The binder covers a surface of the bacterial protein HicB formed by a β-sheet, its exposed edge strand and an adjacent helix, where hydrophobic side chains lie among acidic ones. All structures and binding outcomes here are predictions, with no affinity measurements behind them.

Target sequence: MNTLTYKGYIARIDADFNDGILVGRVTNTSDIIGFHGETISETTESFHAVIEEYLEDCKQKGKDPNKPYSGKFNLRLSPQLHSEIAAAAAKTGKSLNQWVVNELEKATHAI

Starting 91-residue minibinder: GVYVWEIHGKILIFDKDKKTVKAKSADDAFEAMMRIMISLRPLGVFHFQAPKNPEEDNLYEVPEKYVDLILLGGKKLIKKDPNAKLLKEIN

Each mutant is made from, and compared with, the current lead, initially this starting design. Substitutions always refer to the binder.

The first mutant, p.Gly44Glu + p.Phe46Leu, alters loop residues whose backbones hydrogen-bond to target His36 and Gly34, respectively. It is predicted to be neutral and is not kept. Both bonds persist, and Glu44 adds a hydrogen bond to target Ser46, perhaps offset by repulsion from target Glu42.

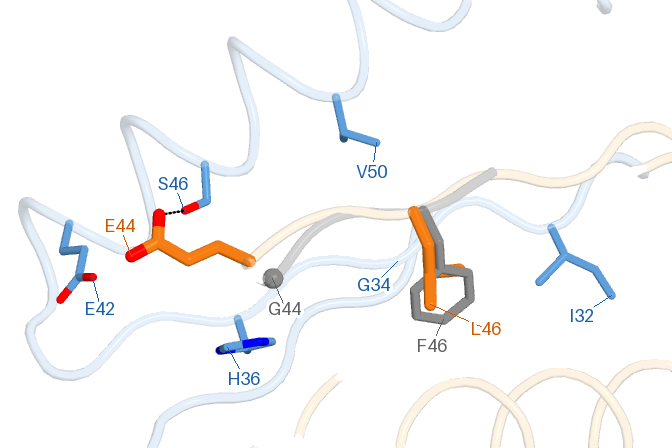
p.Gly44Glu + p.Phe46Leu near target Gly34, His36, Glu42 and Ser46, with old side chains gray, new ones orange and target residues blue. These views use one predicted model apiece and draw its polar contacts as dashes; the text goes by what most predictions agree on, which may be fewer bonds.

In the binder's first helix, p.Phe30Leu replaces a ring resting on target Val23, Arg25 and Ile32. Predicted affinity is lower. Leucine no longer reaches Val23, suggesting that this patch needs a larger side chain.

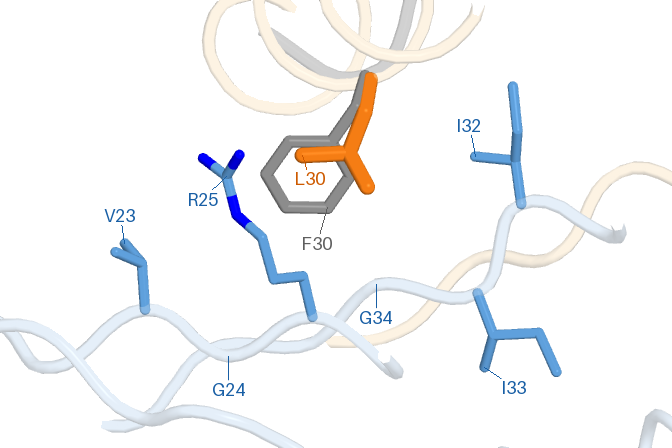
p.Phe30Leu beside target Val23, Arg25 and Ile32.

The mutant p.Phe30Glu + p.His47Tyr changes that same ring and a strand histidine touching target Ile33, Glu53, Tyr54 and Asp57. It scores below the current lead. Tyr47 keeps those partners, while Glu30 forms a salt bridge with target Arg25 but loses Val23. Reduced hydrophobic cover is a plausible cause, though neither substitution is isolated.

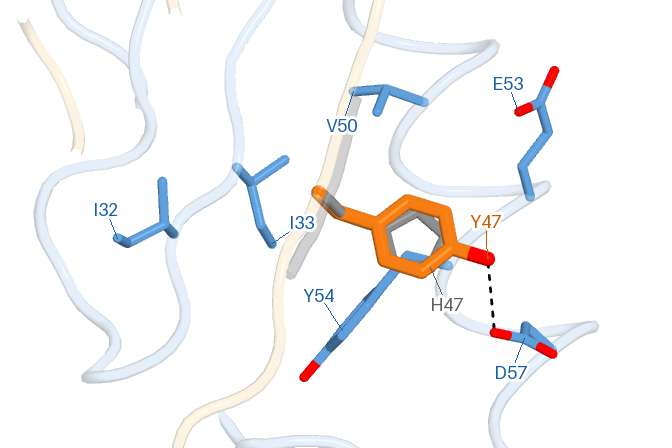
p.His47Tyr beside target Ile33, Glu53, Tyr54 and Asp57.

In p.Ile38Arg + p.Phe46Leu, the outgoing helix isoleucine contacts target Asp19, Ile21 and His36, and the phenylalanine lies against target Gly34. The pair is predicted to be beneficial and becomes the current lead. Arg38 retains Ile21 and His36 and bridges to target Asp16 and Asp19, displacing binder Arg35 from that role. The pose shifts, so that the backbones of binder Leu46 and Phe48 pair with target His36 and Gly34. Either the charge match or the new strand register could account for the gain.

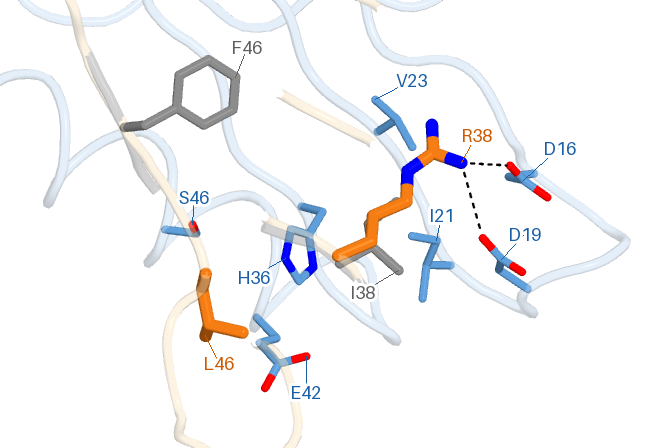
p.Ile38Arg + p.Phe46Leu near target Asp16, Asp19, Ile21 and His36.

Next, p.Arg38Asp + p.Pro51Arg replaces that bridging arginine and a loop proline that only grazes target Asp31 and Tyr54. The mutant scores level with the current lead, which stays. Asp38 faces the like-charged target Asp19, but Arg51 settles against target Asp31, Tyr54 and Cys58 and hydrogen-bonds to the Asp64 backbone. A gain at one site may mask a loss at the other.

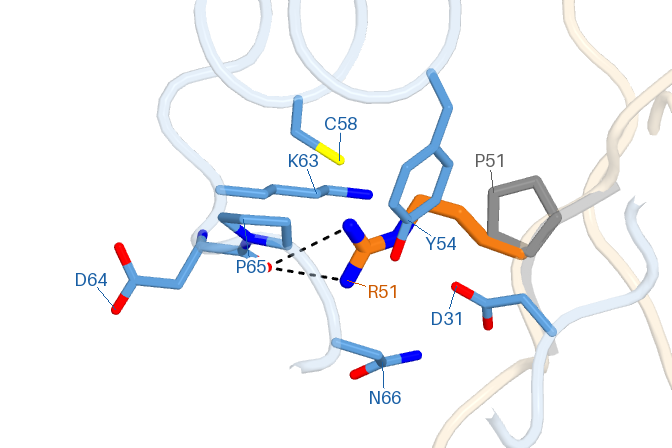
p.Pro51Arg near target Asp31, Tyr54, Cys58 and Asp64.

The substitution p.Glu61His affects a strand residue salt-bridged to target Lys63. It is predicted to be deleterious. Histidine finds no stable partner, and several binder contacts with target His36 lapse, so the cost may extend beyond the missing charge pair.

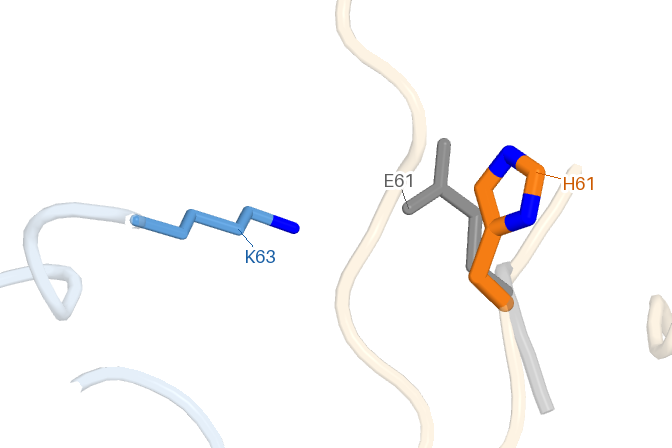
p.Glu61His beside target Lys63.

With p.Ala50Glu, the change falls on a strand residue whose backbone pairs with target Ile32. Predicted affinity is far lower. The pose shifts, Glu50 makes a backbone hydrogen bond with target Asp31 instead, and binder Arg41 loses its bridge to target Glu38. A carboxylate probably sits poorly between a hydrophobic residue and an acidic one.

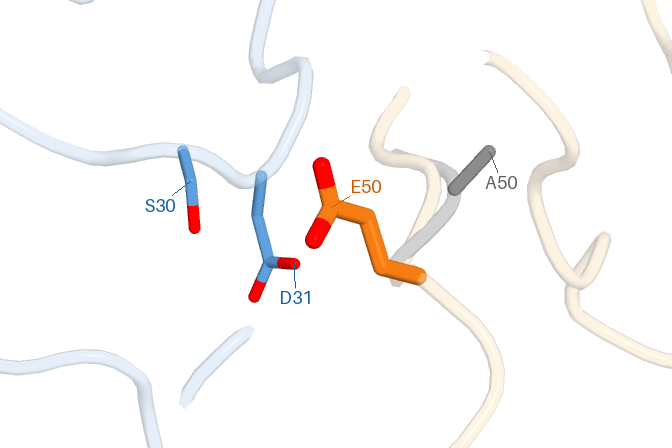
p.Ala50Glu near target Ser30 and Asp31, with the old binder laid onto the new pose.

The mutant p.Arg41His exchanges a helix arginine that lies along target His36 and pairs with Glu38. It scores below the current lead. Histidine merely brushes His36, and is likely too short and too weakly charged to engage Glu38.

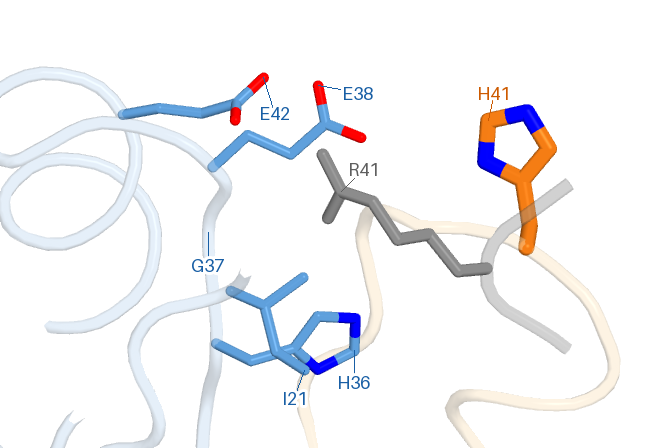
p.Arg41His near target His36, Glu38 and Glu42.

Returning to the alanine backbone-paired with target Ile32, p.Ala50Leu lengthens its side chain. Predicted affinity is higher, and the substitution is carried forward. Leucine preserves the pairing and also rests against Ile32, plausibly burying more hydrophobic surface.

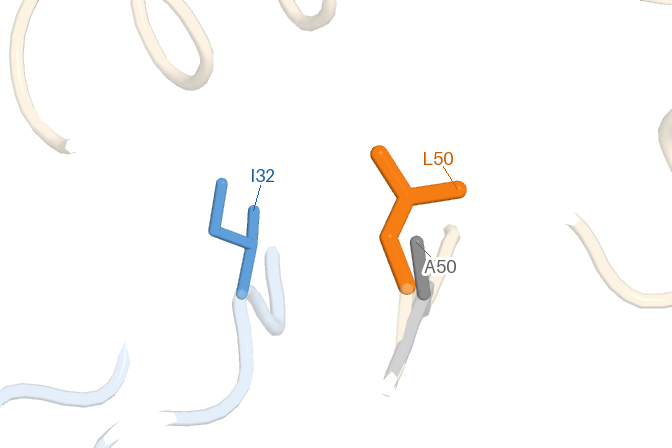
p.Ala50Leu beside target Ile32.

In p.Arg38Tyr + p.Arg41Asn, the outgoing arginines bridge to target Asp16 and Asp19 and to target Glu38 and Glu42, respectively. The combination is predicted to be deleterious. Both new residues touch target His36, and Tyr38 also meets Asp19 and Ile21, but the salt bridges are gone. Lost charge complementarity is the likely cause, with each position's share unresolved.

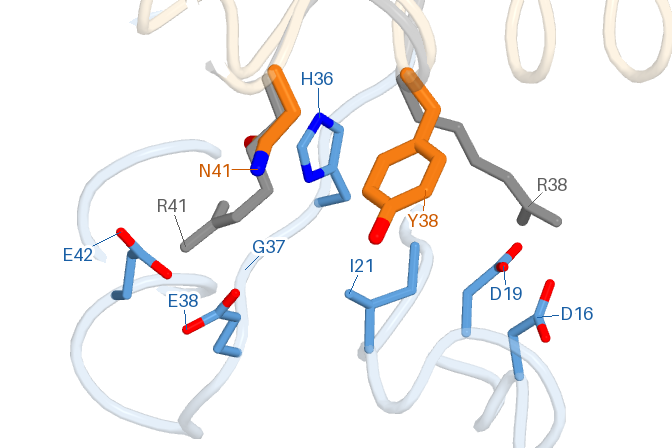
p.Arg38Tyr + p.Arg41Asn near target Asp16, Asp19, His36, Glu38 and Glu42.

The substitution p.Tyr60Val shrinks a strand residue that leans on target Ile32. This mutant scores far below the current lead. Valine still touches Ile32, although binder Leu50 no longer does. The contacts hardly explain so large a drop; the ring may support neighboring binder side chains.

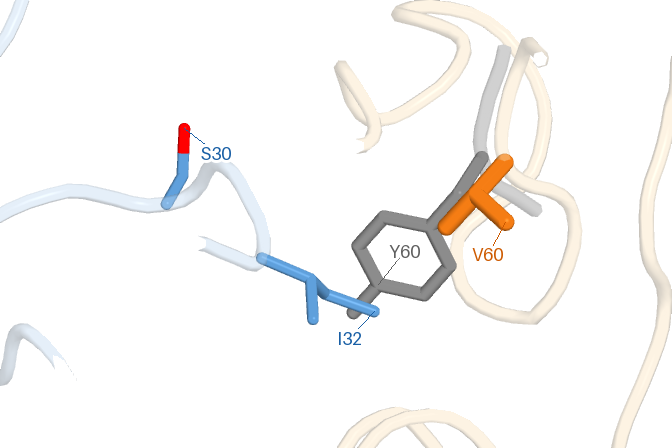
p.Tyr60Val near target Ser30 and Ile32.

The mutant p.Leu46Ile + p.Tyr66Trp alters a leucine touching target His36 and Glu42, and a second-helix tyrosine hydrogen-bonded to target Glu53. Predicted affinity is much lower. Ile46 keeps the backbone bond to His36 and trades Glu42 for target Ser46, while Trp66 makes no lasting contact. Either the β-branched isoleucine or the bulky tryptophan may fit poorly.

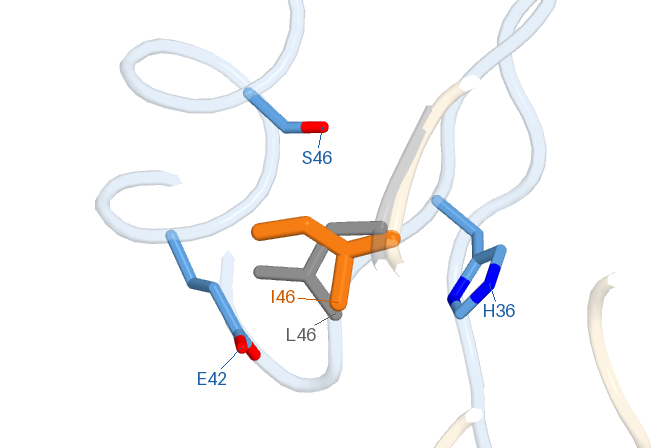
p.Leu46Ile near target His36, Glu42 and Ser46.

On its own, p.Arg41Gln replaces the arginine spanning target His36, Glu38 and Glu42. It is predicted to be deleterious. Glutamine only skims His36 and forms no salt bridge, again suggesting a need for both length and positive charge.

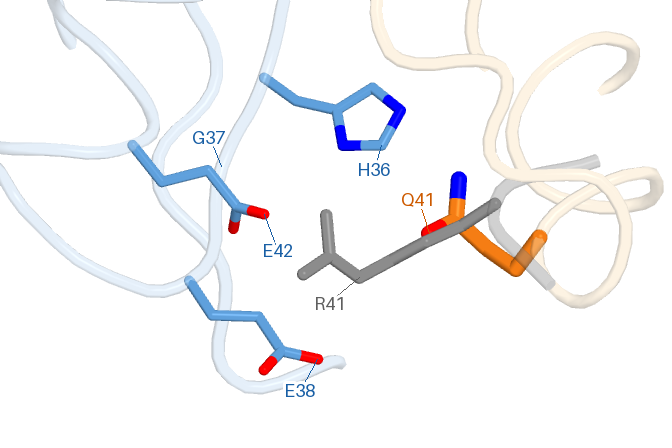
p.Arg41Gln near target His36, Glu38 and Glu42.

With p.Phe30Ser, a small polar residue takes the place of the ring over target Val23, Arg25 and Ile32. The mutant scores below the current lead. Serine hydrogen-bonds to Arg25, which apparently cannot compensate for uncovering the hydrophobic patch.

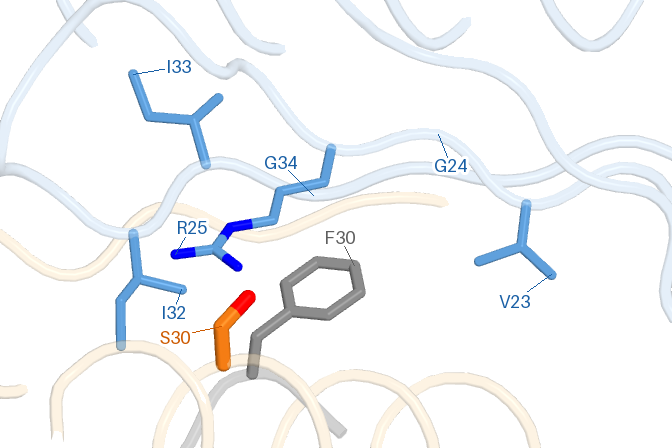
p.Phe30Ser beside target Val23, Arg25 and Ile32.

The pair p.Phe48Ser + p.Leu50Ile changes strand residues that both contact target Ile32, with the phenylalanine also covering target Gly34. Predicted affinity is far lower. The backbone hydrogen bonds survive, but neither new side chain lies against the target, suggesting that strand pairing alone is insufficient.

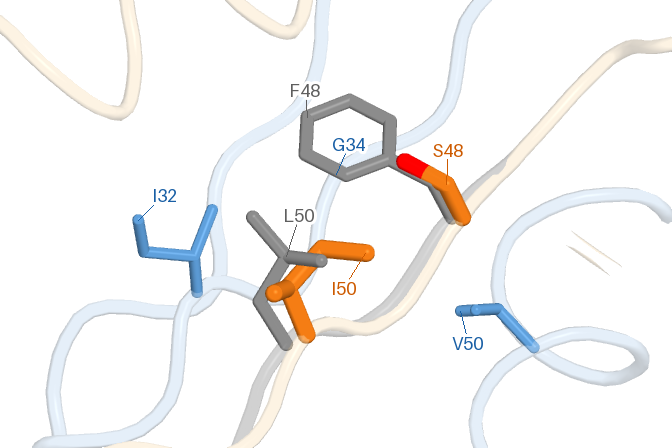
p.Phe48Ser + p.Leu50Ile near target Ile32 and Gly34.

The substitution p.Phe30Trp enlarges the ring on target Val23, Arg25 and Ile32. It is predicted to be neutral, and phenylalanine is retained. Tryptophan keeps the same partners, consistent with a preference for a broad aromatic face, while binder Leu50 loses its side-chain contact with Ile32 at no evident net cost.

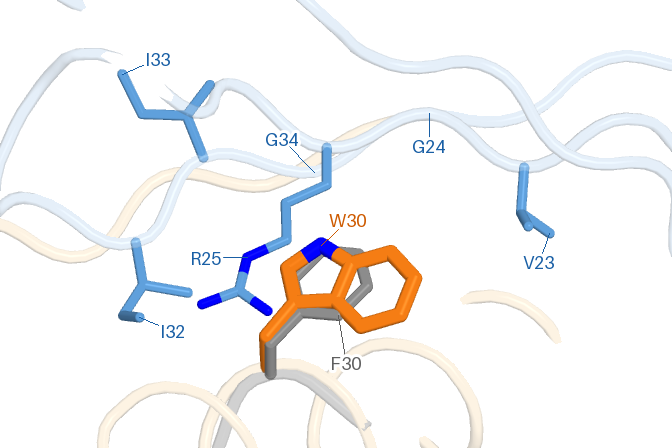
p.Phe30Trp beside target Val23, Arg25 and Ile32.

In p.Phe48Gln, the ring over target Ile32 and Gly34 is changed alone. The mutant is predicted to be strongly deleterious. Only the backbone bond to Gly34 remains there, and binder Phe30 also loses Ile32. Because glycine has no side chain, it probably leaves a flat hollow that a ring fills better than a flexible amide.

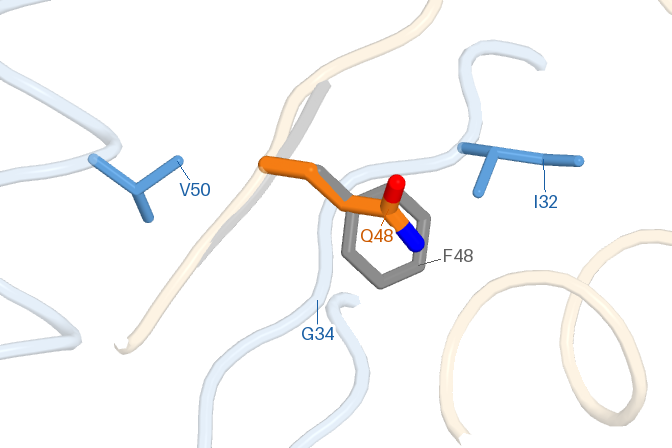
p.Phe48Gln near target Ile32 and Gly34.

The substitution p.Gln49Phe replaces a strand residue that touches target Ile33, Val50 and Tyr54 and hydrogen-bonds to target Glu53 and Asp57. It scores above the current lead and is adopted. Phenylalanine contacts the same residues without the hydrogen bonds, and binder His47 takes over from Tyr66 in bonding to Glu53. Filling the largely hydrophobic groove between strand and helix seems to outweigh the lost polar interactions.

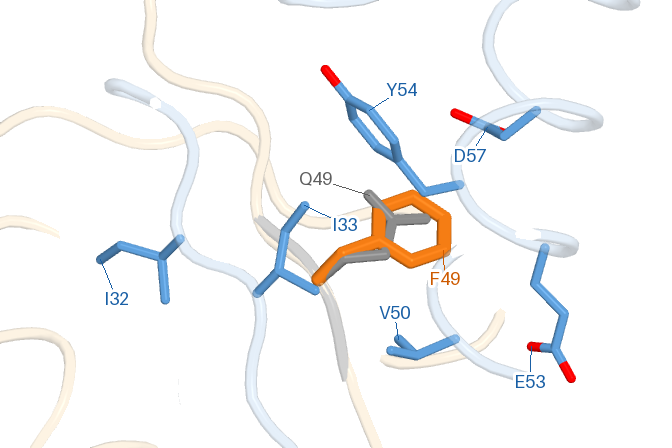
p.Gln49Phe among target Ile33, Val50, Glu53, Tyr54 and Asp57.

The best design overall is p.Ile38Arg + p.Phe46Leu + p.Gln49Phe + p.Ala50Leu. Its predicted affinity is far higher than that of the starting design, and its interface is modelled with confidence.

Final sequence: GVYVWEIHGKILIFDKDKKTVKAKSADDAFEAMMRIMRSLRPLGVLHFFLPKNPEEDNLYEVPEKYVDLILLGGKKLIKKDPNAKLLKEIN

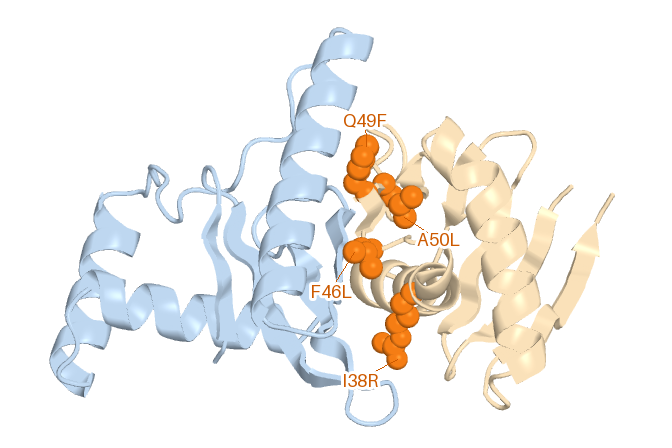
The final complex, with the target pale blue, the binder pale orange and side chains that differ from the start as orange spheres.

For this target, the predictions favor a binder whose backbone at positions 46, 48 and 50 pairs with target His36, Gly34 and Ile32, with hydrophobic side chains on both faces of that strand. On one face, they favor phenylalanine at 48, leucine at 50, tyrosine at 60 and a large aromatic at 30, together covering target Val23, Ile32 and Gly34. On the other, they favor phenylalanine at 49 against target Ile33, Val50 and Tyr54. At the margins, they favor arginine at 41 for target Glu38 and Glu42, glutamate at 61 and, less certainly, arginine at 38 for target Asp16 and Asp19. They disfavor smaller or polar replacements at 30 and 48, valine at 60, an acid at 50 and loss of the positive charge at 41.